The surface covered by this antibody Fv was a patchwork of loops and helices on a thioredoxin domain-containing protein from Dictyosteliales. It offered a stretch rich in arginine and lysine, an exposed glycine and proline, and a cluster of acidic side chains.

Target sequence: MGLVKKIIVTSPTEFSSAIKEATSLSKVVFVSFISSLDKATCSLWCRDCQISEPVVNEAVEKSNKDIYLVECQIEREGYKGNPDHPYRTDPNIKLTAIPTLFVWTKEQNRLVEEDCADLEKVNKLIDGAF

Starting antibody: VH: QVQLQESGPGLVAPSQSLSITCTVSGFSLTLFKVNWVRQPPGKGLEWLGMIKPDGSTNYNSALKSRLSISKDNSKSQVFLKMNSLHTDDTARYYCARGVDNINDYWGQGTTLTVSS VL: DIVLTQSPASLSASVGETVTITCRASGNNYLDLAWYQQKQGKSPQLLVYSVDILADGVPSRFSGSGSGTQYSLKINSLQPEDFGSYYCQHELSSPQTFGGGTKLEIK

This is the structural model for those sequences.
């Protein structure tokens, strides 16, 4: 019940192995794309991610479901303004913006940007995955 | 490669409606935002709004009641509509590809003149 | 909304000079900021993004800098093709806002 496992991915090259680990543990896996921490400000470098993070954390932690989450943290350098970033070009991800949250293998029904800060939408995504 | 091209009526009477089409190539509207920006003669740039890959939109709040942005992904076209035109709407209208709120490619723009 | 104030509004300089254009953001927030160049009769073109990253094909005589509320675009060794207008734009979420522009004229 609540967050059972969070696997943190800090590089796109780690994504495949992280997904393989999570899917070996659960048939339902959530994937989150958020900005990394900016060392100078001690906060997420993406403002929309700053707003969504506490909302998603609350929904995941208080859910009556067993949540397995792969959290992909994205460095600003190499991502911002770069249409060729690996997460954008990956045919199974096709990242368009951050934050983004979806159920692995159900990527088309995703929450993007301000939708990730809507607790009702996040709860609906979680509940609909089961 | 990446291209955007605006097409519009050129001249429209006051109180009428504007429809401008942005035709894109070299990228998918399902992966990139498209922004609309206008520039009155001799003046600066004014953001009008944007359409996201999922079809949702954001608008300049001062113009929101008169604006509508839509798209047809299969035709690679984005549409700007503006109602109740004034002479103050005379400007060059651009569409631009958006990556993380950065406009990395722009169309040539199309001029709209609103005149009686 | 964030207001971007550019200065100067216009600037005349000779070929070979170094010029600096500034953009000040309202408030005290950290910003990512882009610069666009617009030559007479042409569309804007991306010049700098994320404060200090040059867009592809932009000559190294251009540089961006800044933090907090103060940002600058610097052009070293000004060339005839550099005249035109320059606009800053914050890279936060909607709405997009542009500075009022700086018109650079070659003496």

All structures and effects described here came from computation, with no experiment behind them. The prefixes H: and L: mark the heavy and light chains, each numbered sequentially, and unprefixed residues belong to the target. Each variant was compared with its parent sequence, the best design up to that point.

The first variant carried asparagine in place of H:Lys52, glutamine in place of H:Val99 and tryptophan in place of L:Leu92. The lysine had formed salt bridges with Glu113 and Glu114, the valine had rested on Gly81, and the leucine had grazed Arg47. Predicted affinity fell sharply. The tryptophan settled against Arg47, but the glutamine only brushed Asn82, Pro83 and Arg88, and neutral asparagine gave up the salt bridges, a plausible part of the cost.

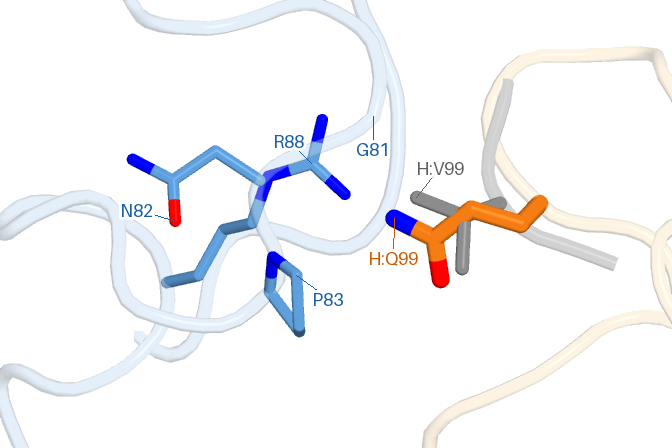
Glutamine in place of H:Val99 near Gly81, Asn82, Pro83 and Arg88, with the old side chain gray, the new one orange and target residues blue. These views use one predicted model apiece and draw its polar contacts as dashes; the text goes by what most predictions agree on, which may be fewer bonds.

Arginine in place of H:Lys33, the partner of Glu113, was combined with histidine in place of H:Asp100, which had lain against Lys80, hydrogen-bonded to the Gly81 backbone and paired with Arg88. This was predicted to be very damaging. No reliable binding arrangement emerged, perhaps because histidine could not replace a compact carboxylate among basic residues.

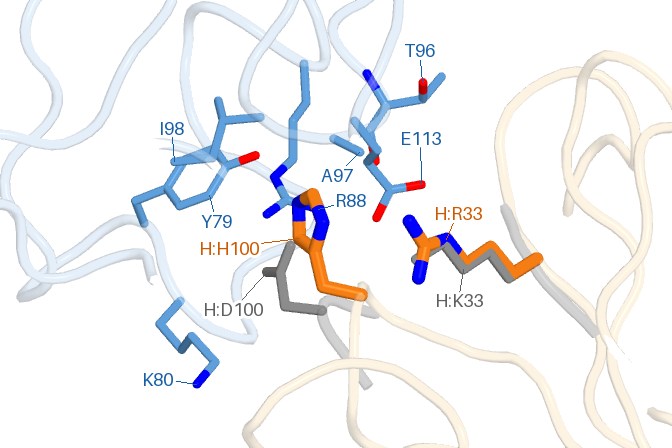
Histidine at H:100 and arginine at H:33, overlaid on the earlier pose near Lys80, Arg88 and Glu113.

Tryptophan in place of L:Ser50 enlarged a residue that had only skimmed Arg76 and Lys80. Predicted affinity dropped steeply, and the antibody could not be placed with confidence. There was probably too little room for an indole ring.

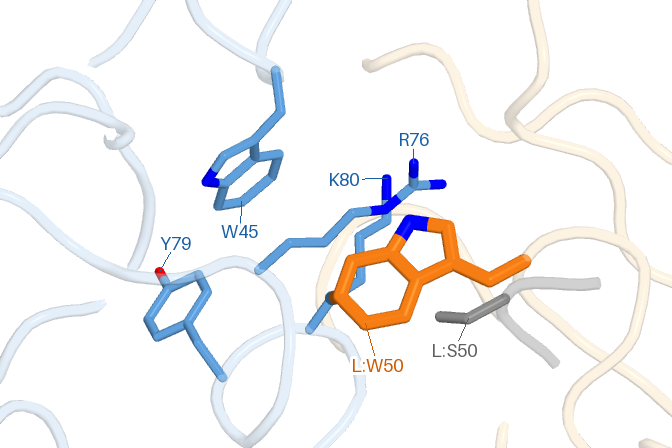
Tryptophan in place of L:Ser50, with Trp45, Arg76, Tyr79 and Lys80.

Lysine in place of H:Ser56 came with isoleucine in place of L:Asn29, neither original having held a steady contact. Predicted affinity rose, and this became the parent sequence. The lysine bridged to Glu114 and Asp115, though it also approached the like-charged Lys121. The isoleucine made no lasting contact, but nearby L:Tyr30 gained a hydrogen bond to Arg47, and L:Leu31 a backbone hydrogen bond to Arg76. Either edit could have contributed.

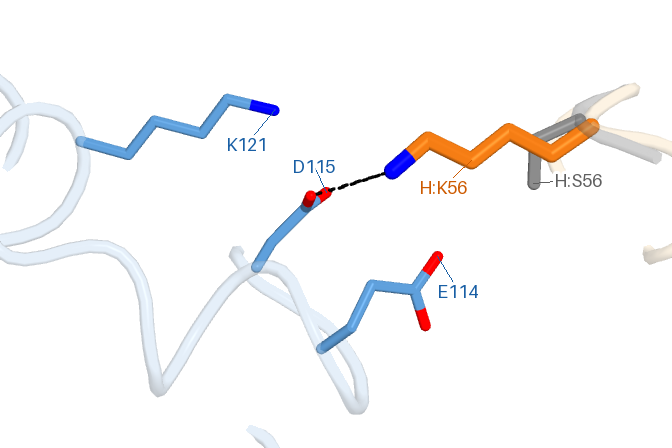
Lysine in place of H:Ser56, with Glu114, Asp115 and Lys121.

The next variant had tyrosine in place of H:Asn101, phenylalanine in place of L:Tyr30 and leucine in place of L:Ser94. Only L:Tyr30 had engaged the target, through packing and hydrogen bonding with Arg47. The set was predicted to be tolerated, without advantage, and was not kept. The new tyrosine hydrogen-bonded to Asp48, the phenylalanine lost Arg47, and L:Glu91 traded its salt bridge and packing with Lys80 for a backbone hydrogen bond. Gains and losses may have cancelled.

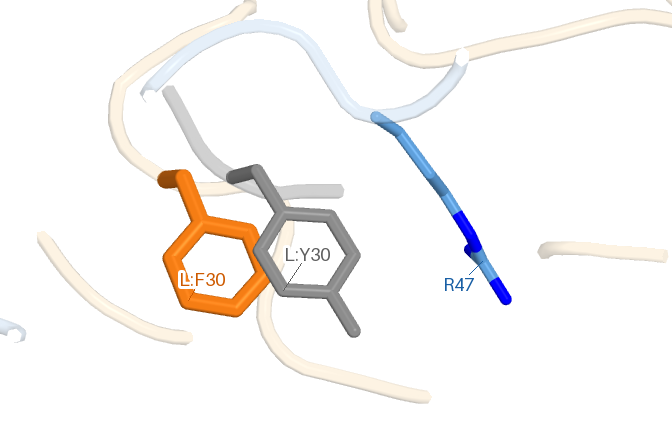
Phenylalanine in place of L:Tyr30, with Arg47.

Glutamine in place of H:Ile102, which had leaned on Lys80, accompanied tryptophan in place of L:Ser50, at the fringe of Arg76 and Lys80. A large fall in predicted affinity followed. The glutamine left Lys80, and although the indole lay against Arg76, L:Asp32 lost its salt bridges to both basic residues and L:Leu31 its backbone bond. The ring seemed to crowd out better interactions.

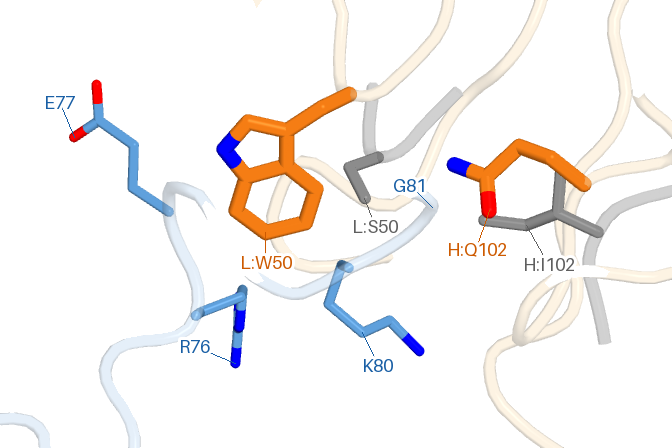
Tryptophan at L:50 and glutamine at H:102, with Arg76, Glu77, Lys80 and Gly81.

Proline in place of L:Leu31, whose backbone had bonded to Arg76, was tried alone. It was predicted to be advantageous and joined the parent sequence. The ring nestled against Arg76, while L:Glu91 gained a salt bridge to that arginine and a backbone hydrogen bond to Lys80, although L:Tyr30 lost its hydrogen bond to Arg47. Proline restricts backbone rotation and may have held the loop in a suitable shape.

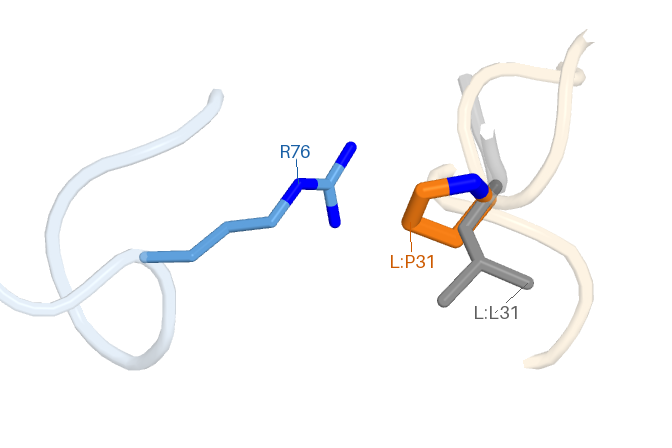
Proline in place of L:Leu31, with Arg76.

Serine in place of H:Asn58 altered a position with no persistent target contact. Predicted affinity held level, and the parent sequence stood. The serine likewise reached nothing.

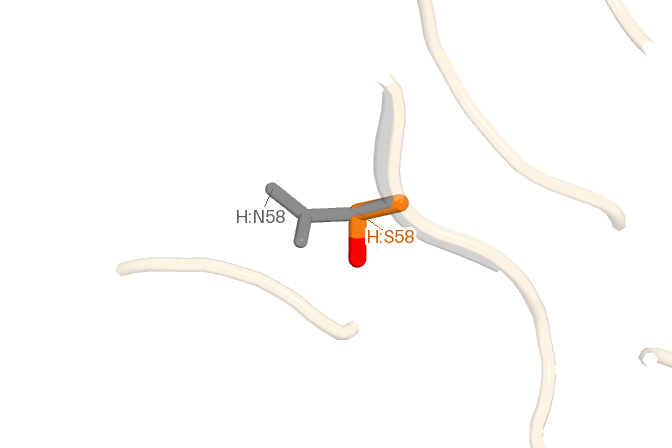
Serine in place of H:Asn58, with no target residue close enough to draw.

Arginine in place of H:Lys33, opposite Glu113, was then tested by itself. It was predicted to be tolerated but was not adopted. The salt bridge survived, suggesting that either cation served and that histidine at H:100 had been the likelier trouble in the earlier pairing.

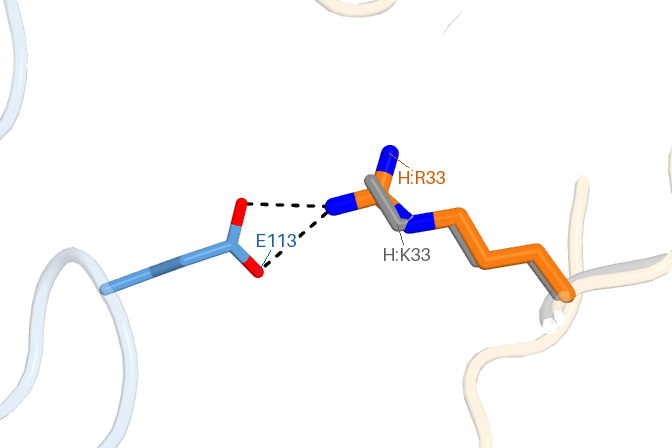
Arginine in place of H:Lys33, with Glu113.

Another variant combined threonine in place of H:Leu31, histidine in place of L:Pro31 and tyrosine in place of L:Leu92. These residues had lain against Lys94, Arg76 and Arg47, respectively. The combination was predicted to be severely damaging. Tyrosine retained Arg47, but threonine lost Lys94, histidine held Arg76 only through a backbone hydrogen bond, and the bridge from L:Glu91 to Arg76 disappeared. Looser packing on both chains may have been responsible.

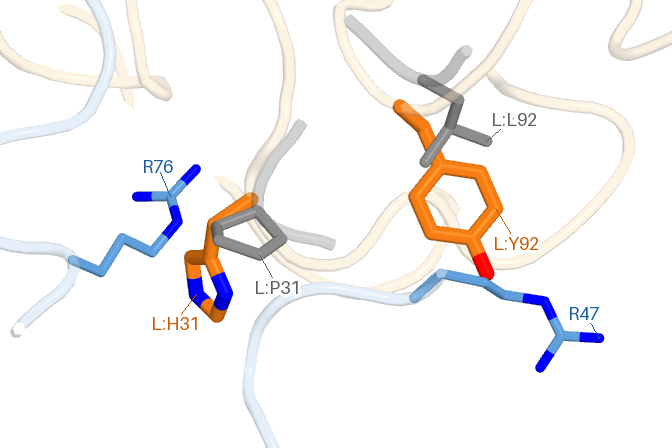
Histidine at L:31 and tyrosine at L:92, with Arg47 and Arg76.

Isoleucine in place of H:Leu31 and arginine in place of H:Pro53, which had touched Lys94 and Thr96 respectively, came with asparagine in place of L:Asp32, the salt-bridge partner of Arg76 and Lys80. Predicted affinity fell a long way. Arginine still met Thr96, but isoleucine slipped off Lys94 and asparagine offered only a hydrogen bond to Arg76. Removing a negative charge between basic residues was probably costly.

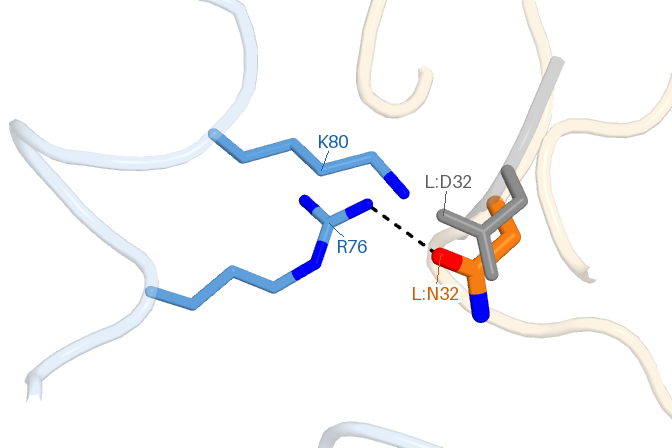
Asparagine in place of L:Asp32, with Arg76 and Lys80.

Serine in place of H:Asn58 returned, now with serine in place of H:Gly98 and valine in place of L:Ile53, all at positions without stable target contacts. Predicted affinity rose, and all three entered the parent sequence. The new residues also stayed clear of the target, so contacts did not explain the gain. Since the H:58 edit alone had been neutral, an indirect effect involving the others seemed possible.

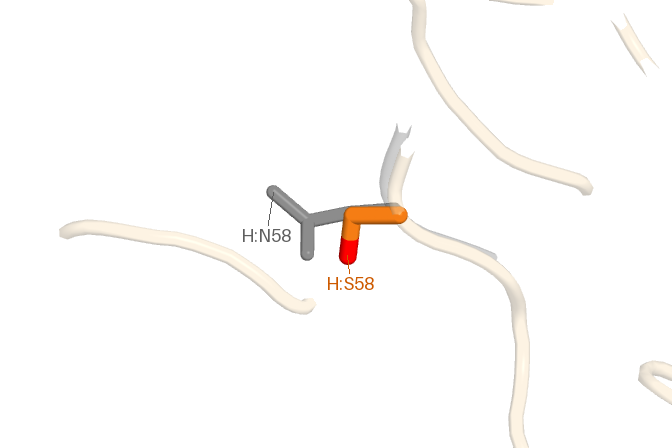
Serine in place of H:Asn58, with no target residue within drawing range.

Phenylalanine in place of H:Leu31, aspartate in place of H:Phe32 and serine in place of H:Asp100 altered the partners of Lys94, of Pro83, and of Lys80, Gly81 and Arg88, respectively. Together they were predicted to be highly damaging. The new phenylalanine kept Lys94, and serine preserved the contacts with Lys80 and Gly81, but the Arg88 salt bridge became a hydrogen bond. Aspartate abandoned Pro83, and L:Leu92 lost Arg47. The missing charge pair and aromatic packing were both likely liabilities.

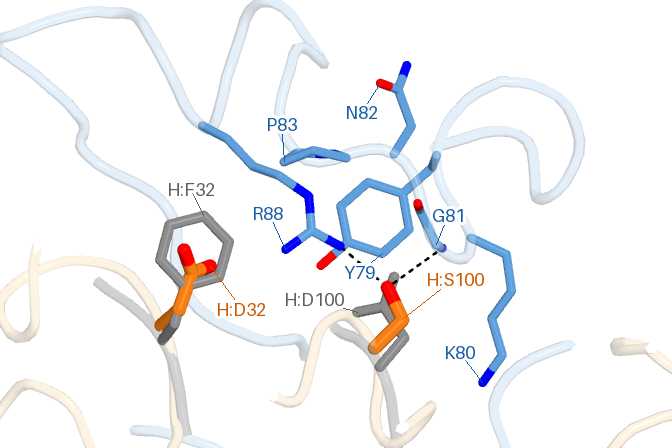
Serine at H:100 and aspartate at H:32, with Lys80, Gly81, Pro83 and Arg88.

Glycine in place of H:Val99 and asparagine in place of H:Asp100, which had gripped Lys80, Gly81 and Arg88 between them, were joined by valine in place of L:Ser50, by then hydrogen-bonded to Arg76. Predicted affinity plunged, and no dependable model of the complex resulted. A packing group, a charge and a hydroxyl had gone at once, so their shares could not be separated.

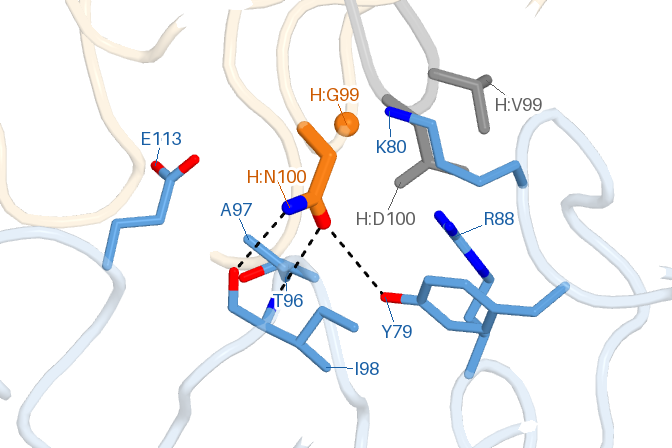
Asparagine at H:100 and glycine at H:99, with Tyr79, Lys80 and Arg88.

Arginine in place of H:Lys52, the partner of Glu113 and Glu114, came with alanine in place of H:Ser58 and threonine in place of L:Val51, both without steady contacts. Predicted affinity hardly moved, and the parent sequence was retained. Arginine paired with Glu114 and Asp115, while L:Pro31 lost a backbone hydrogen bond it had been making to Arg76. The acidic cluster apparently accepted more than one arrangement of positive charge.

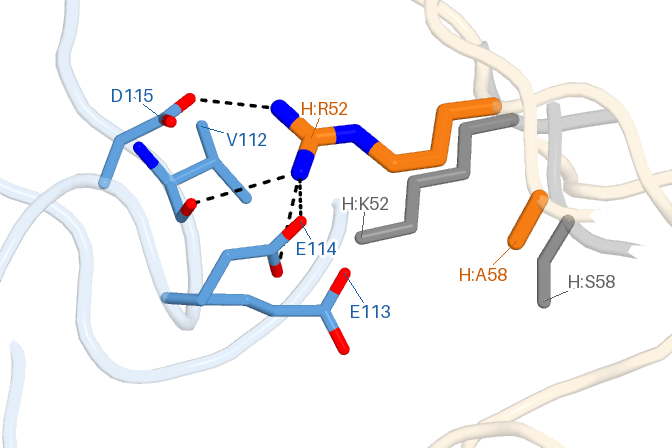
Arginine at H:52 and alanine at H:58, with Glu113, Glu114 and Asp115.

Glycine in place of H:Ser98, asparagine in place of L:Ile29 and leucine in place of L:Pro31 restored three starting residues. The serine had made no steady contact, the isoleucine had grazed Arg47, and the proline had both packed against and bonded to Arg76. Predicted affinity fell heavily. None of the restored residues held the target, H:Asp100 lost its backbone bond to Lys80, H:Ile102 its packing there, and L:Asn28 its backbone bond to Arg47. This fitted a role for these positions in supporting neighbouring contacts.

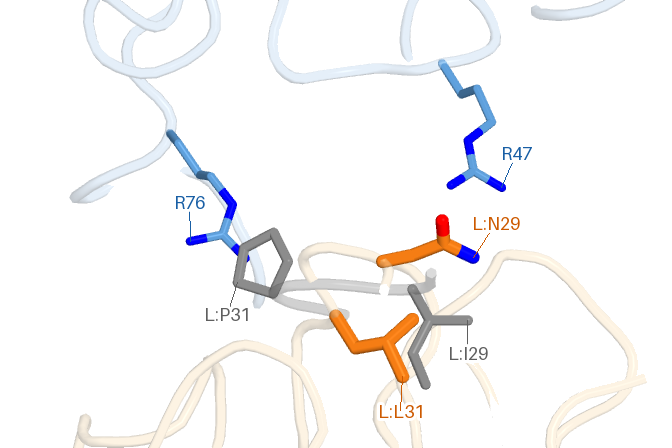
Leucine at L:31 and asparagine at L:29, with Arg47 and Arg76.

The best design overall therefore carried H:Lys56, H:Ser58, H:Ser98, L:Ile29, L:Pro31 and L:Val53. Its interface was modelled with confidence, and its predicted affinity was far above that of the starting antibody.

Final antibody: VH: QVQLQESGPGLVAPSQSLSITCTVSGFSLTLFKVNWVRQPPGKGLEWLGMIKPDGKTSYNSALKSRLSISKDNSKSQVFLKMNSLHTDDTARYYCARSVDNINDYWGQGTTLTVSS VL: DIVLTQSPASLSASVGETVTITCRASGNIYPDLAWYQQKQGKSPQLLVYSVDVLADGVPSRFSGSGSGTQYSLKINSLQPEDFGSYYCQHELSSPQTFGGGTKLEIK

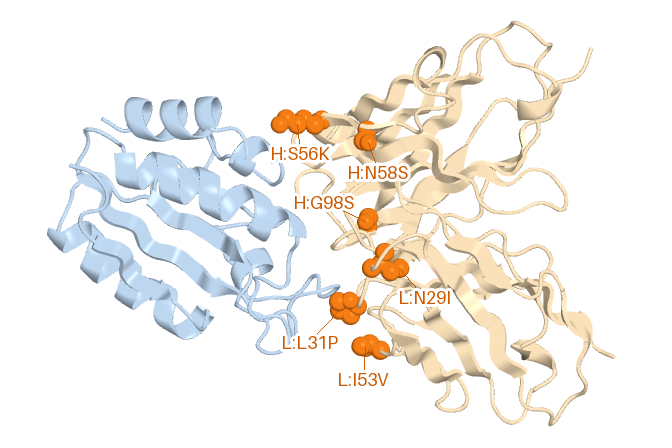
The final complex, with the target pale blue, the antibody pale orange and side chains differing from the start as orange spheres.

The predictions favored matching each charged region with its opposite. Carboxylates at H:100, L:32 and L:91 met Arg88, Arg76 and Lys80, while cations at H:33, H:52 and H:56 met Glu113 to Asp115, with arginine tolerated at the first two. Nonpolar side chains completed the fit: H:Leu31 on Lys94, H:Phe32 on Pro83, H:Val99 on Gly81, H:Ile102 on Lys80 and L:Leu92 on Arg47. Beside Arg76, the models preferred proline at L:31 and a small serine at L:50. They argued against tryptophan at L:50 and, on the less direct evidence of combined edits, against neutralizing the charge pairs or making the packing residues polar.